The target, a family 2 glycosyl transferase from Actinomycetes: MWVDVVTAVHAEYAGYLPAAWESLHRQRHPHWTWRVQVDGPPGEVLDALAACGAADDGRVRIAAHGTEEGPAVTRNIALGSCTAPLVQNLDADDELEPGALAALSGALATHTHAGYAVGHARDLHADGTLRTAPLAVPAGPLARGALAVAWASALPDRTLPPVHPAGVMWRRNLLLTVGGWAALRGVEDTATLIAGSALATGILLDVPTLRYRRHDAQRSRRNSNFSGGGLSICLFGSAPPCSRPDLPGKSGTESFTPTSGSTTSFSPRHAHRPPSSPVPGRPG

The starting design, a 66-residue minibinder: WYAAAEEVYELAEGDPSNEKYQEAVAQFAEAVSVYIRFAEDEEEKRASEELLEKMLDFLERVERAR

Predicted starting complex, target first:
């Protein structure tokens, strides 16, 4: 099955892109398109992708929307260009484990009613060591709502669901059905996972699939990203249509289908890319 | 899962200054709003709409208190 790999990136994270590229380039599963969406000025990202050779690969798509909108909006703009049956999140500072795309796509091919798949996340430390994050729930099938129940019972001690949302592979149709990534700063992928798990079963693989990079700036900012925009966006899903004003941090229409009208695409090469083939794949 | 969302709301109302409960209510409200759009049982849909209204009211009160 074909996979759209989505990476939202700001210039500050351009330096991590060579490692993300290498982790994707070495995947045994060859059927992927890497959609790099730049949040803000694209120059440093374009330079990094050119220097590491990613810009020369016909499977790489680079686009920029010019304004700094945050990671949820940026991911949703890239999602609007996706045509593959599967969507893989890959944050700019993370890496895919060897065999991750094959394992995740294989699980979704086997479990035709599952809407998403996720494996172990390992912490990638600055010295290059990898440490496995413990699983909080058993591997295997994830019932609808099981992640929500596990997380609710762990509050207030845990602020994350029992699986790492940064490593989720989605059926594209499920991700579109939930409205894409929620417009919540710092917790947008968690909110999207809880919403998706309410509608579909998932699969938790007992294999590593994500290397989650640990660095001090990322850790120190987690709790401060929460409070500004999330309340505004939640109202679009249930408010009467004529009374849904544009609120601070808003964008209810982008929760369903990101716009592509203001996106500037940068083709790395003109020759002979495999086209993205839409496969009519519905979860379950 | 609806019971989990309801419990998160009740925990937050019992300790409204707790930032972890505030964050959880925001994320579960998103899930409830998605669920409402696809619920086929009218009683379940109505209960979910009532829960969402409570969650959004709670989040609004939290925002005013900041």

The site was a largely hydrophobic surface of helices and loops. Target residues A148, V149, W151, A152 and L155 formed one side, T190, A191, I194 and A195 the middle, and T177, V178 and L199 the other side. The binder laid its second helix across this surface, with its first helix against target V149 and A152 and its third against the target loop carrying L231 and L235. Below, positions up to 66 belong to the binder and higher numbers to the target. All structures and changes in binding were computed, not measured.

## Variant 1: L56Y

With L56Y, predicted binding came out about equal to that of the starting design. In the third helix, leucine had rested on target L235, whereas tyrosine met L247. The binder shifted, with E23 and A26 leaving target F226 and L59 leaving L231. These loop contacts appeared to be exchangeable, and the starting design remained the running best.

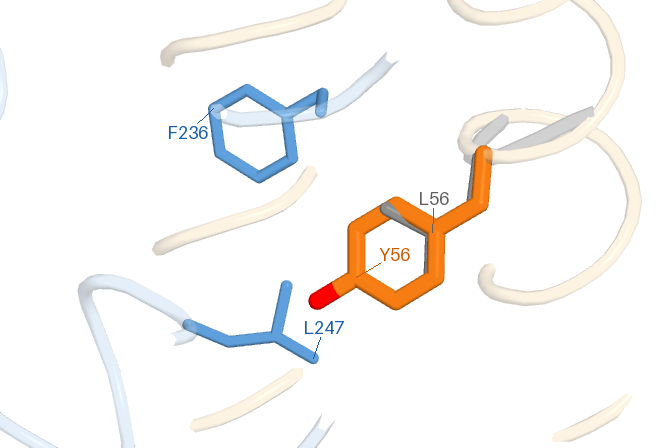
L56Y near target F236 and L247, with the old binder overlaid on the new pose, the old side chain gray, the new one orange and target residues blue. The close-ups each come from a single predicted structure, whose polar contacts are dashed; the text counts only contacts that most of the models share.

## Variant 2: E7R and Q27V

E7R with Q27V was predicted to enhance affinity greatly over the running best. In the first helix, E7 had made no steady contact, while arginine lay against target A152 and hydrogen-bonded to the backbone of A152 and L155. In the second helix, V27 kept the glutamine's contacts with target W151, V187, T190 and A191 and added I194. A compact nonpolar side chain plausibly suited this hydrophobic pocket better than an amide, although the gain could not be divided between the substitutions. The pose moved, taking A26 off target F226 and L59 off L231. Both substitutions were carried forward.

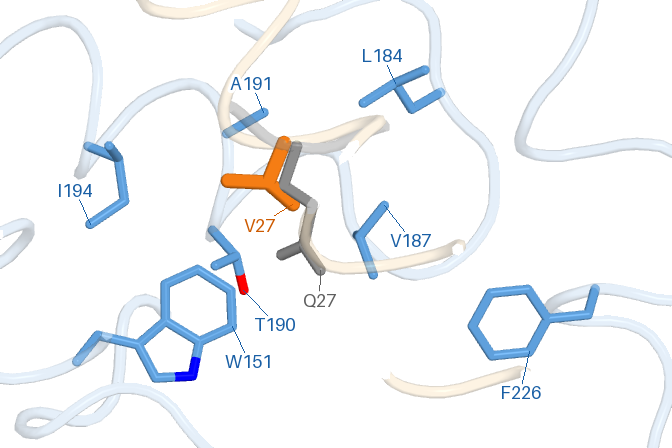
Q27V among target W151, V187, T190, A191 and I194.

## Variant 3: F38L

With F38L, the binder was expected to bind about as tightly as the running best. Near the end of the second helix, leucine covered target T177 and L199 as phenylalanine had, suggesting that this patch did not require a ring. In the shifted pose, A4 reached target A148, F28 reached I194, and R37 hydrogen-bonded to the T177 backbone. These additions brought no net benefit, and F38 was retained.

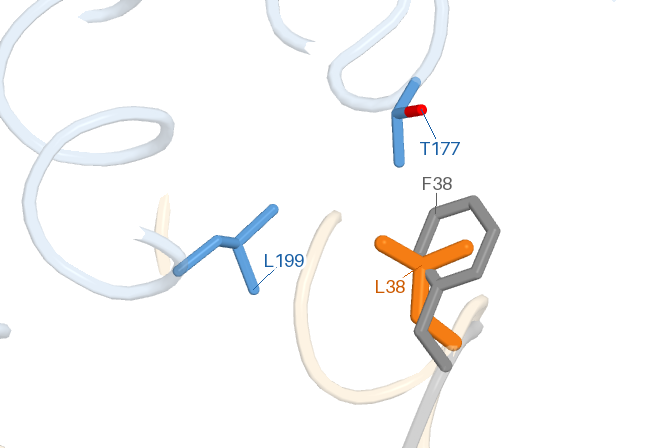
F38L beside target T177 and L199, with the old binder overlaid on the new pose.

## Variant 4: A26S

After A26S, the binder showed rough parity in computed affinity with the running best. Alanine in the second helix had only grazed target L184, and serine grazed L184 and V187, probably too lightly for its hydroxyl to matter. The binder moved and A4 gained target A148, but the substitution was not kept.

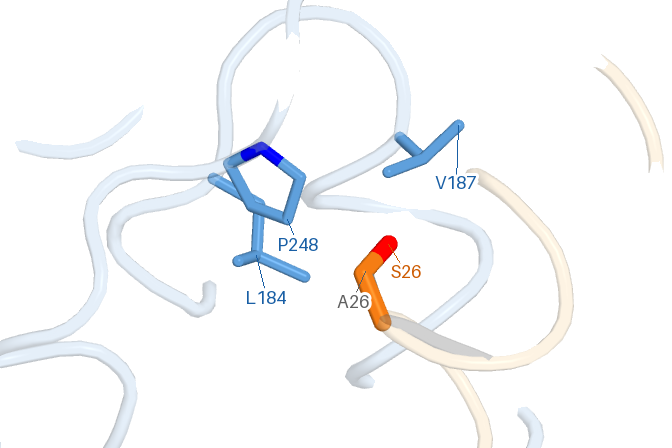
A26S near target L184, V187 and P248, with the old binder overlaid on the new pose.

## Variant 5: L56K

The L56K substitution was neutral for predicted binding. In the running best, L56 had no lasting contact with the target, and lysine found none either, despite a change in pose. That would explain why a charge was tolerated at this third-helix position. Leucine stayed.

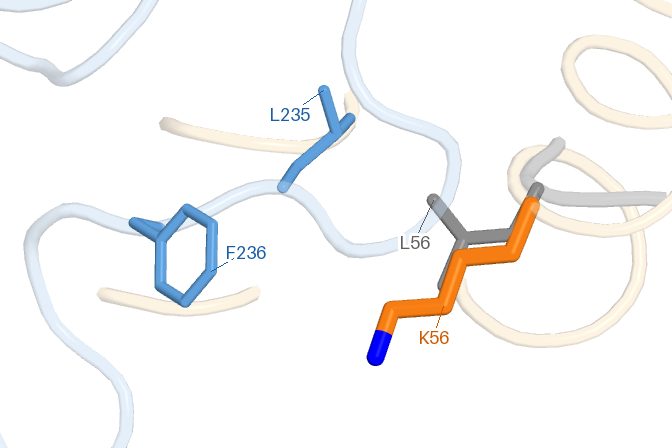
L56K with target L235 and F236.

## Variant 6: R37V

With R37V, modelled binding came out about level with the running best. Arginine, late in the second helix, had brushed target T177, V178 and G284. The pose shifted and the shorter valine held no steady contact, so those glancing touches seemed to contribute little. The running best was unchanged.

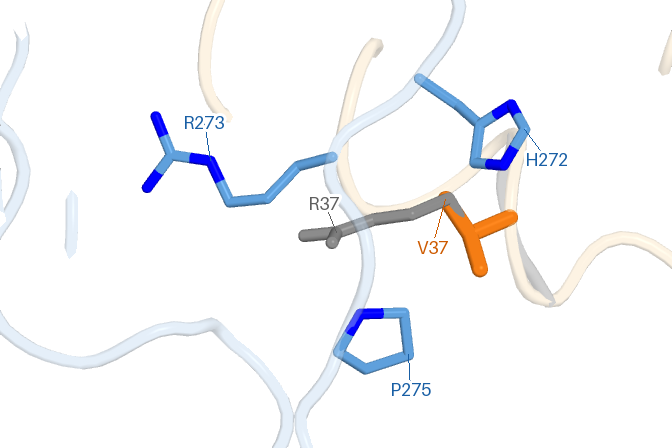
R37V with target H272, R273 and P275, with the old binder overlaid on the new pose.

## Variant 7: E30Y

E30Y, compared with the running best, was predicted to enhance affinity for the target. Glutamate in the middle of the second helix had rested on target A182 and A191. Tyrosine kept both, added L184 and A195, and hydrogen-bonded to the backbone of V178. Its ring likely matched these nonpolar neighbours better than a carboxylate, while its hydroxyl could still serve a polar partner. The binder shifted and V34 lost target V178. Y30 joined R7 and V27 in the running best.

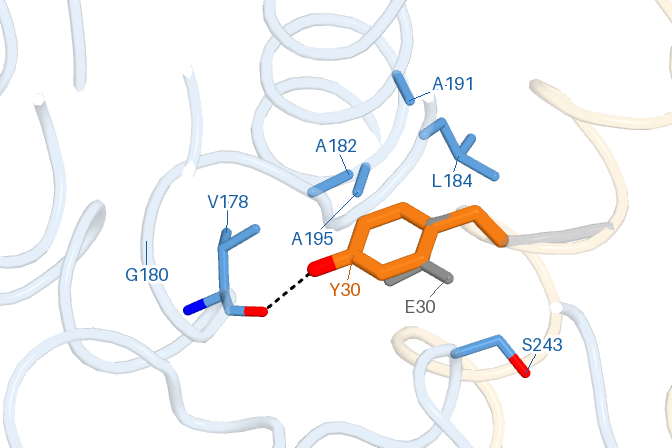
E30Y among target V178, A182, L184, A191 and A195.

## Variant 8: W1Y and A31I

With W1Y and A31I, the binder was expected to bind far less tightly. At the N-terminus, tyrosine kept the tryptophan's contact with target A198 and added G145. In the second helix, isoleucine met the same I194 and A195 as alanine, while elsewhere A4 lost target V149. Crowding by the branched side chain at 31 was a plausible cause, but neither substitution was tested alone. Both were dropped.

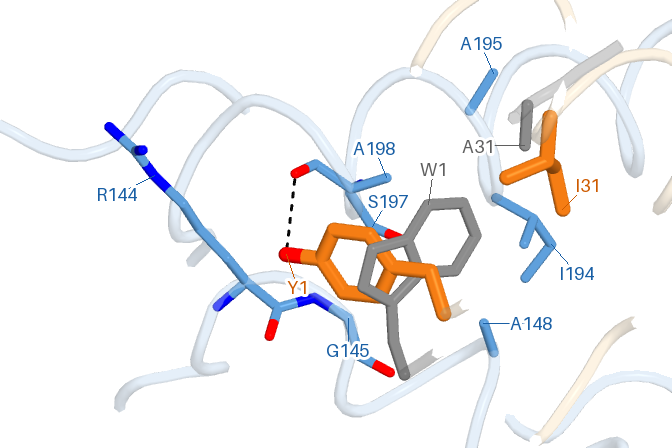
W1Y and A31I with target G145, A148, I194, A195 and A198.

## Variant 9: F38W and E63Q

After F38W and E63Q, the binder showed a loss in predicted affinity relative to the running best. Tryptophan occupied the same target T177 and L199 patch as phenylalanine. In the third helix, E63 had skimmed target G229 and L231, whereas glutamine lay against G228 and hydrogen-bonded to its backbone. The pose changed, but the contacts did not explain the loss or assign it to either substitution. Neither was kept.

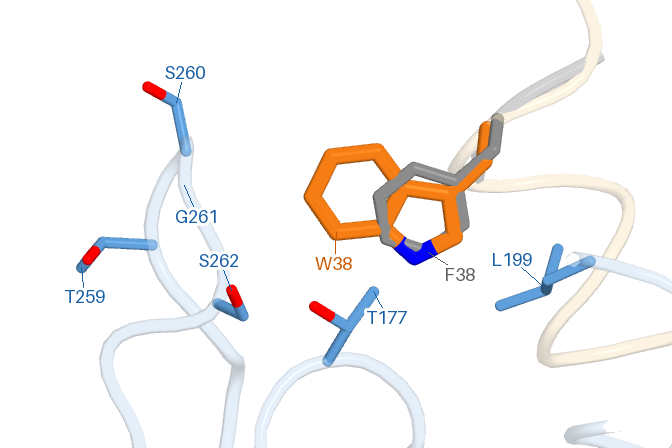
F38W near target T177, L199 and T259 to S262, with the old binder overlaid on the new pose.

## Variant 10: V27M

The V27M substitution hurt modelled binding severely. Methionine still touched target W151, V187, T190 and A191 but lost I194. The binder moved, and new contacts from F28 to target I194 and from V34 to V178 did not compensate. Since methionine is also nonpolar, the pocket seemed to select for shape, favoring short, branched valine over a longer, flexible chain. V27 was retained.

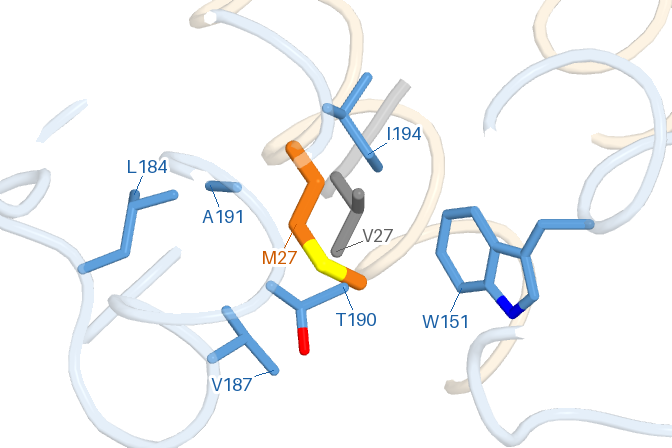
V27M among target W151, V187, T190, A191 and I194.

## Variant 11: A26L

With A26L, computed binding came out about equal to the running best. Alanine by now rested on target L231, and leucine, in a shifted pose, lay against L184, V187 and F226 instead. The extra hydrophobic contact brought no evident gain, consistent with a tolerant position at the rim of the interface. A26 stayed.

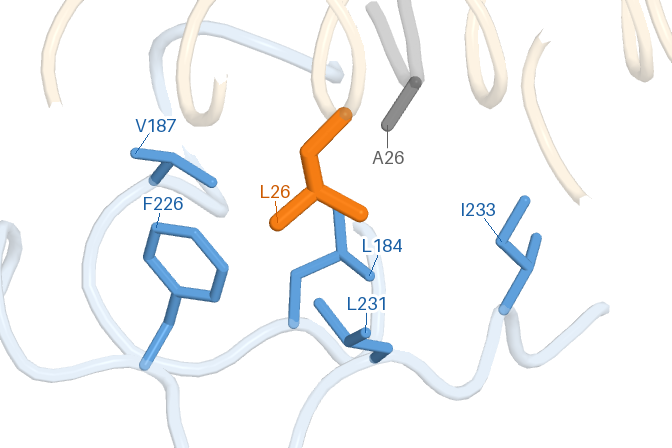
A26L near target L184, V187, F226 and L231.

## Variant 12: R7K and V27K

R7K with V27K was predicted to reduce affinity sharply against the running best. K7 lost the arginine's backbone hydrogen bonds to target A152 and L155 and only brushed A152 and S153. K27 stayed in the pocket but lost target I194. Elsewhere, L11 left target L155 and A24 left W151, while V34 gained V178. A long, charged side chain in a hydrophobic pocket was a likely liability, though the change at 7 could have contributed. Both were discarded.

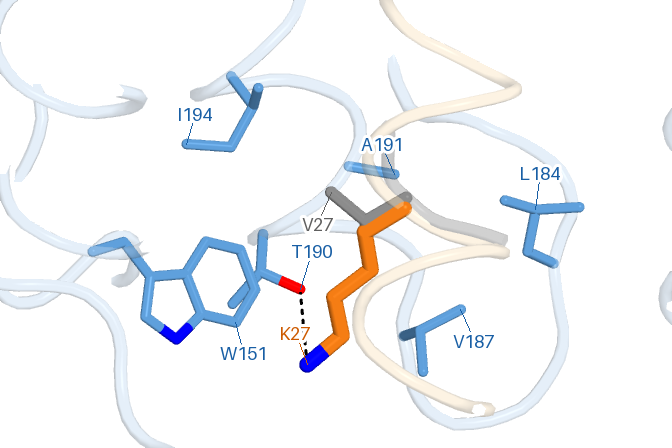
V27K among target W151, V187, T190, A191 and I194.

## Variant 13: W1M

With W1M, the binder was expected to bind more tightly than the running best. Tryptophan had rested on target A198 alone, whereas methionine reached both A148 and A198 as the pose adjusted. A slender, flexible side chain may have settled between these two alanines more easily than a rigid indole. M1 was carried forward.

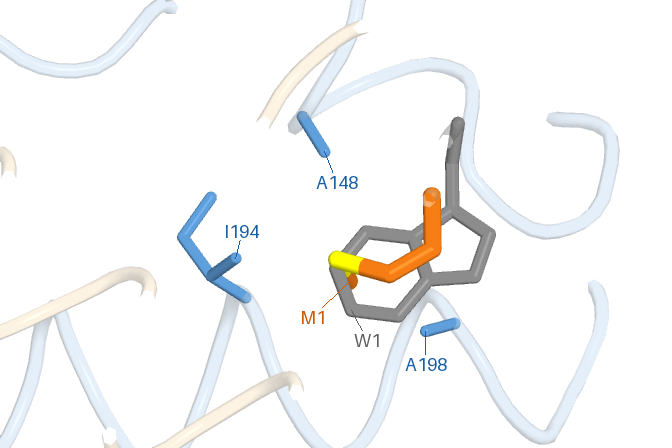
W1M near target A148, I194 and A198, with the old binder overlaid on the new pose.

## Variant 14: V27W and V34L

After V27W and V34L, the binder showed a large loss in computed affinity. W27 touched target W151, V187 and T190 but gave up A191 and I194. Further along the second helix, L34 met target V178 in place of the valine's A195. The binder shifted, and R7 lost its hydrogen bond to target L155. An indole too large for the pocket would fit the earlier results at 27, although the role of V34L was unresolved. Neither was kept.

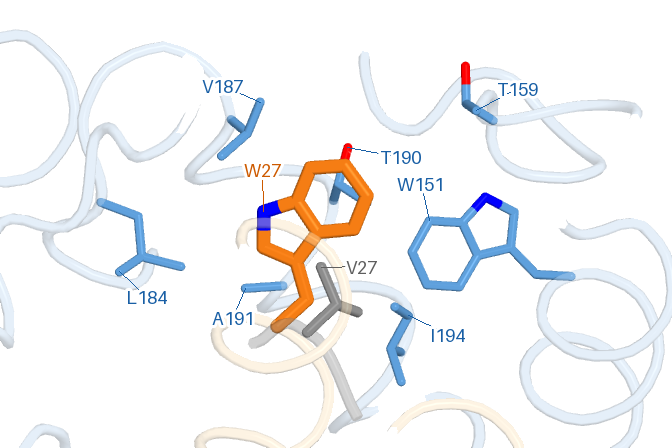
V27W among target W151, V187, T190, A191 and I194.

## Variant 15: A4T and Y35W

Together, A4T and Y35W were neutral for predicted binding. In the first helix, threonine kept the alanine's contact with target A148 but lost V149. In the second, tryptophan settled onto A198 and L199, which tyrosine had only grazed. K20 gained target P156 and A24 gained L155, while R7 lost its packing on A152 and its backbone hydrogen bonds. Either gains offset losses or the R7 bonds mattered less than they appeared to. The running best stood.

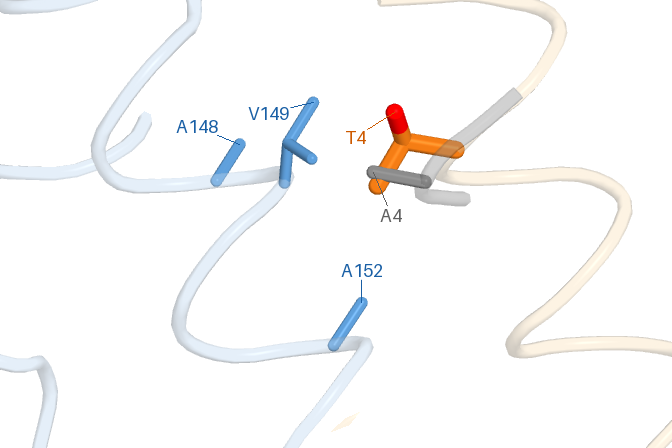
A4T beside target A148, V149 and A152.

## Variant 16: F38Y and E40D

With F38Y and E40D, modelled binding came out about the same as for the running best. Tyrosine kept the phenylalanine's contacts with target T177 and L199 and, in a shifted pose, added a hydrogen bond to the T177 backbone. That bond may only have replaced one to water. Loop position 40 had no steady target contact with either acid. Neither substitution was adopted.

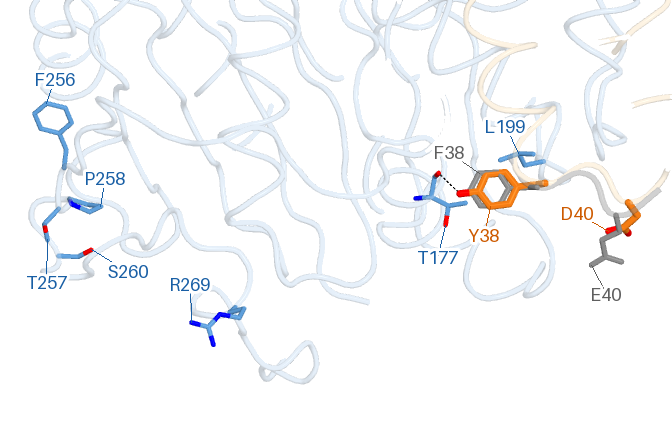
F38Y and E40D with target T177, L199, F256 to P258 and R269.

## The best design

Variant 13 was the best overall, carrying W1M, E7R, Q27V and E30Y. It was predicted to bind far better than the start, and its interface was modelled with confidence.

Its sequence: MYAAAERVYELAEGDPSNEKYQEAVAVFAYAVSVYIRFAEDEEEKRASEELLEKMLDFLERVERAR

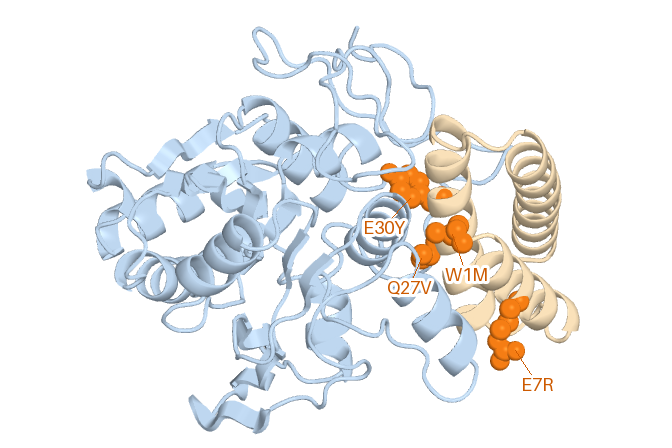
The final complex, with the target pale blue, the binder pale orange and the side chains that differ from the start as orange spheres.

## What this target wants from a binder

The predictions favored a second helix with a closely fitted nonpolar face. Position 27 did best with a compact valine against target W151, V187, T190, A191 and I194. Position 30 favored tyrosine over glutamate, pairing hydrophobic packing with a hydrogen bond to the target V178 backbone. F28, A31, V34 and F38 completed that face. At the N-terminus, flexible methionine was preferred to tryptophan between target A148 and A198. R7 reached the target backbone at A152 and L155, though its own contribution was never isolated.

The main thing to avoid was a long side chain at 27: methionine alone sharply weakened predicted binding, as did the pairs containing lysine or tryptophan. Isoleucine at 31 and tryptophan at 38 were also suspect, on paired evidence only. The substitutions tried at 26, 37 and 56, and leucine or tyrosine at 38, left predicted affinity about where it was. Overall, the predictions favored a good fit to the hydrophobic helical surface over added contacts at its rim.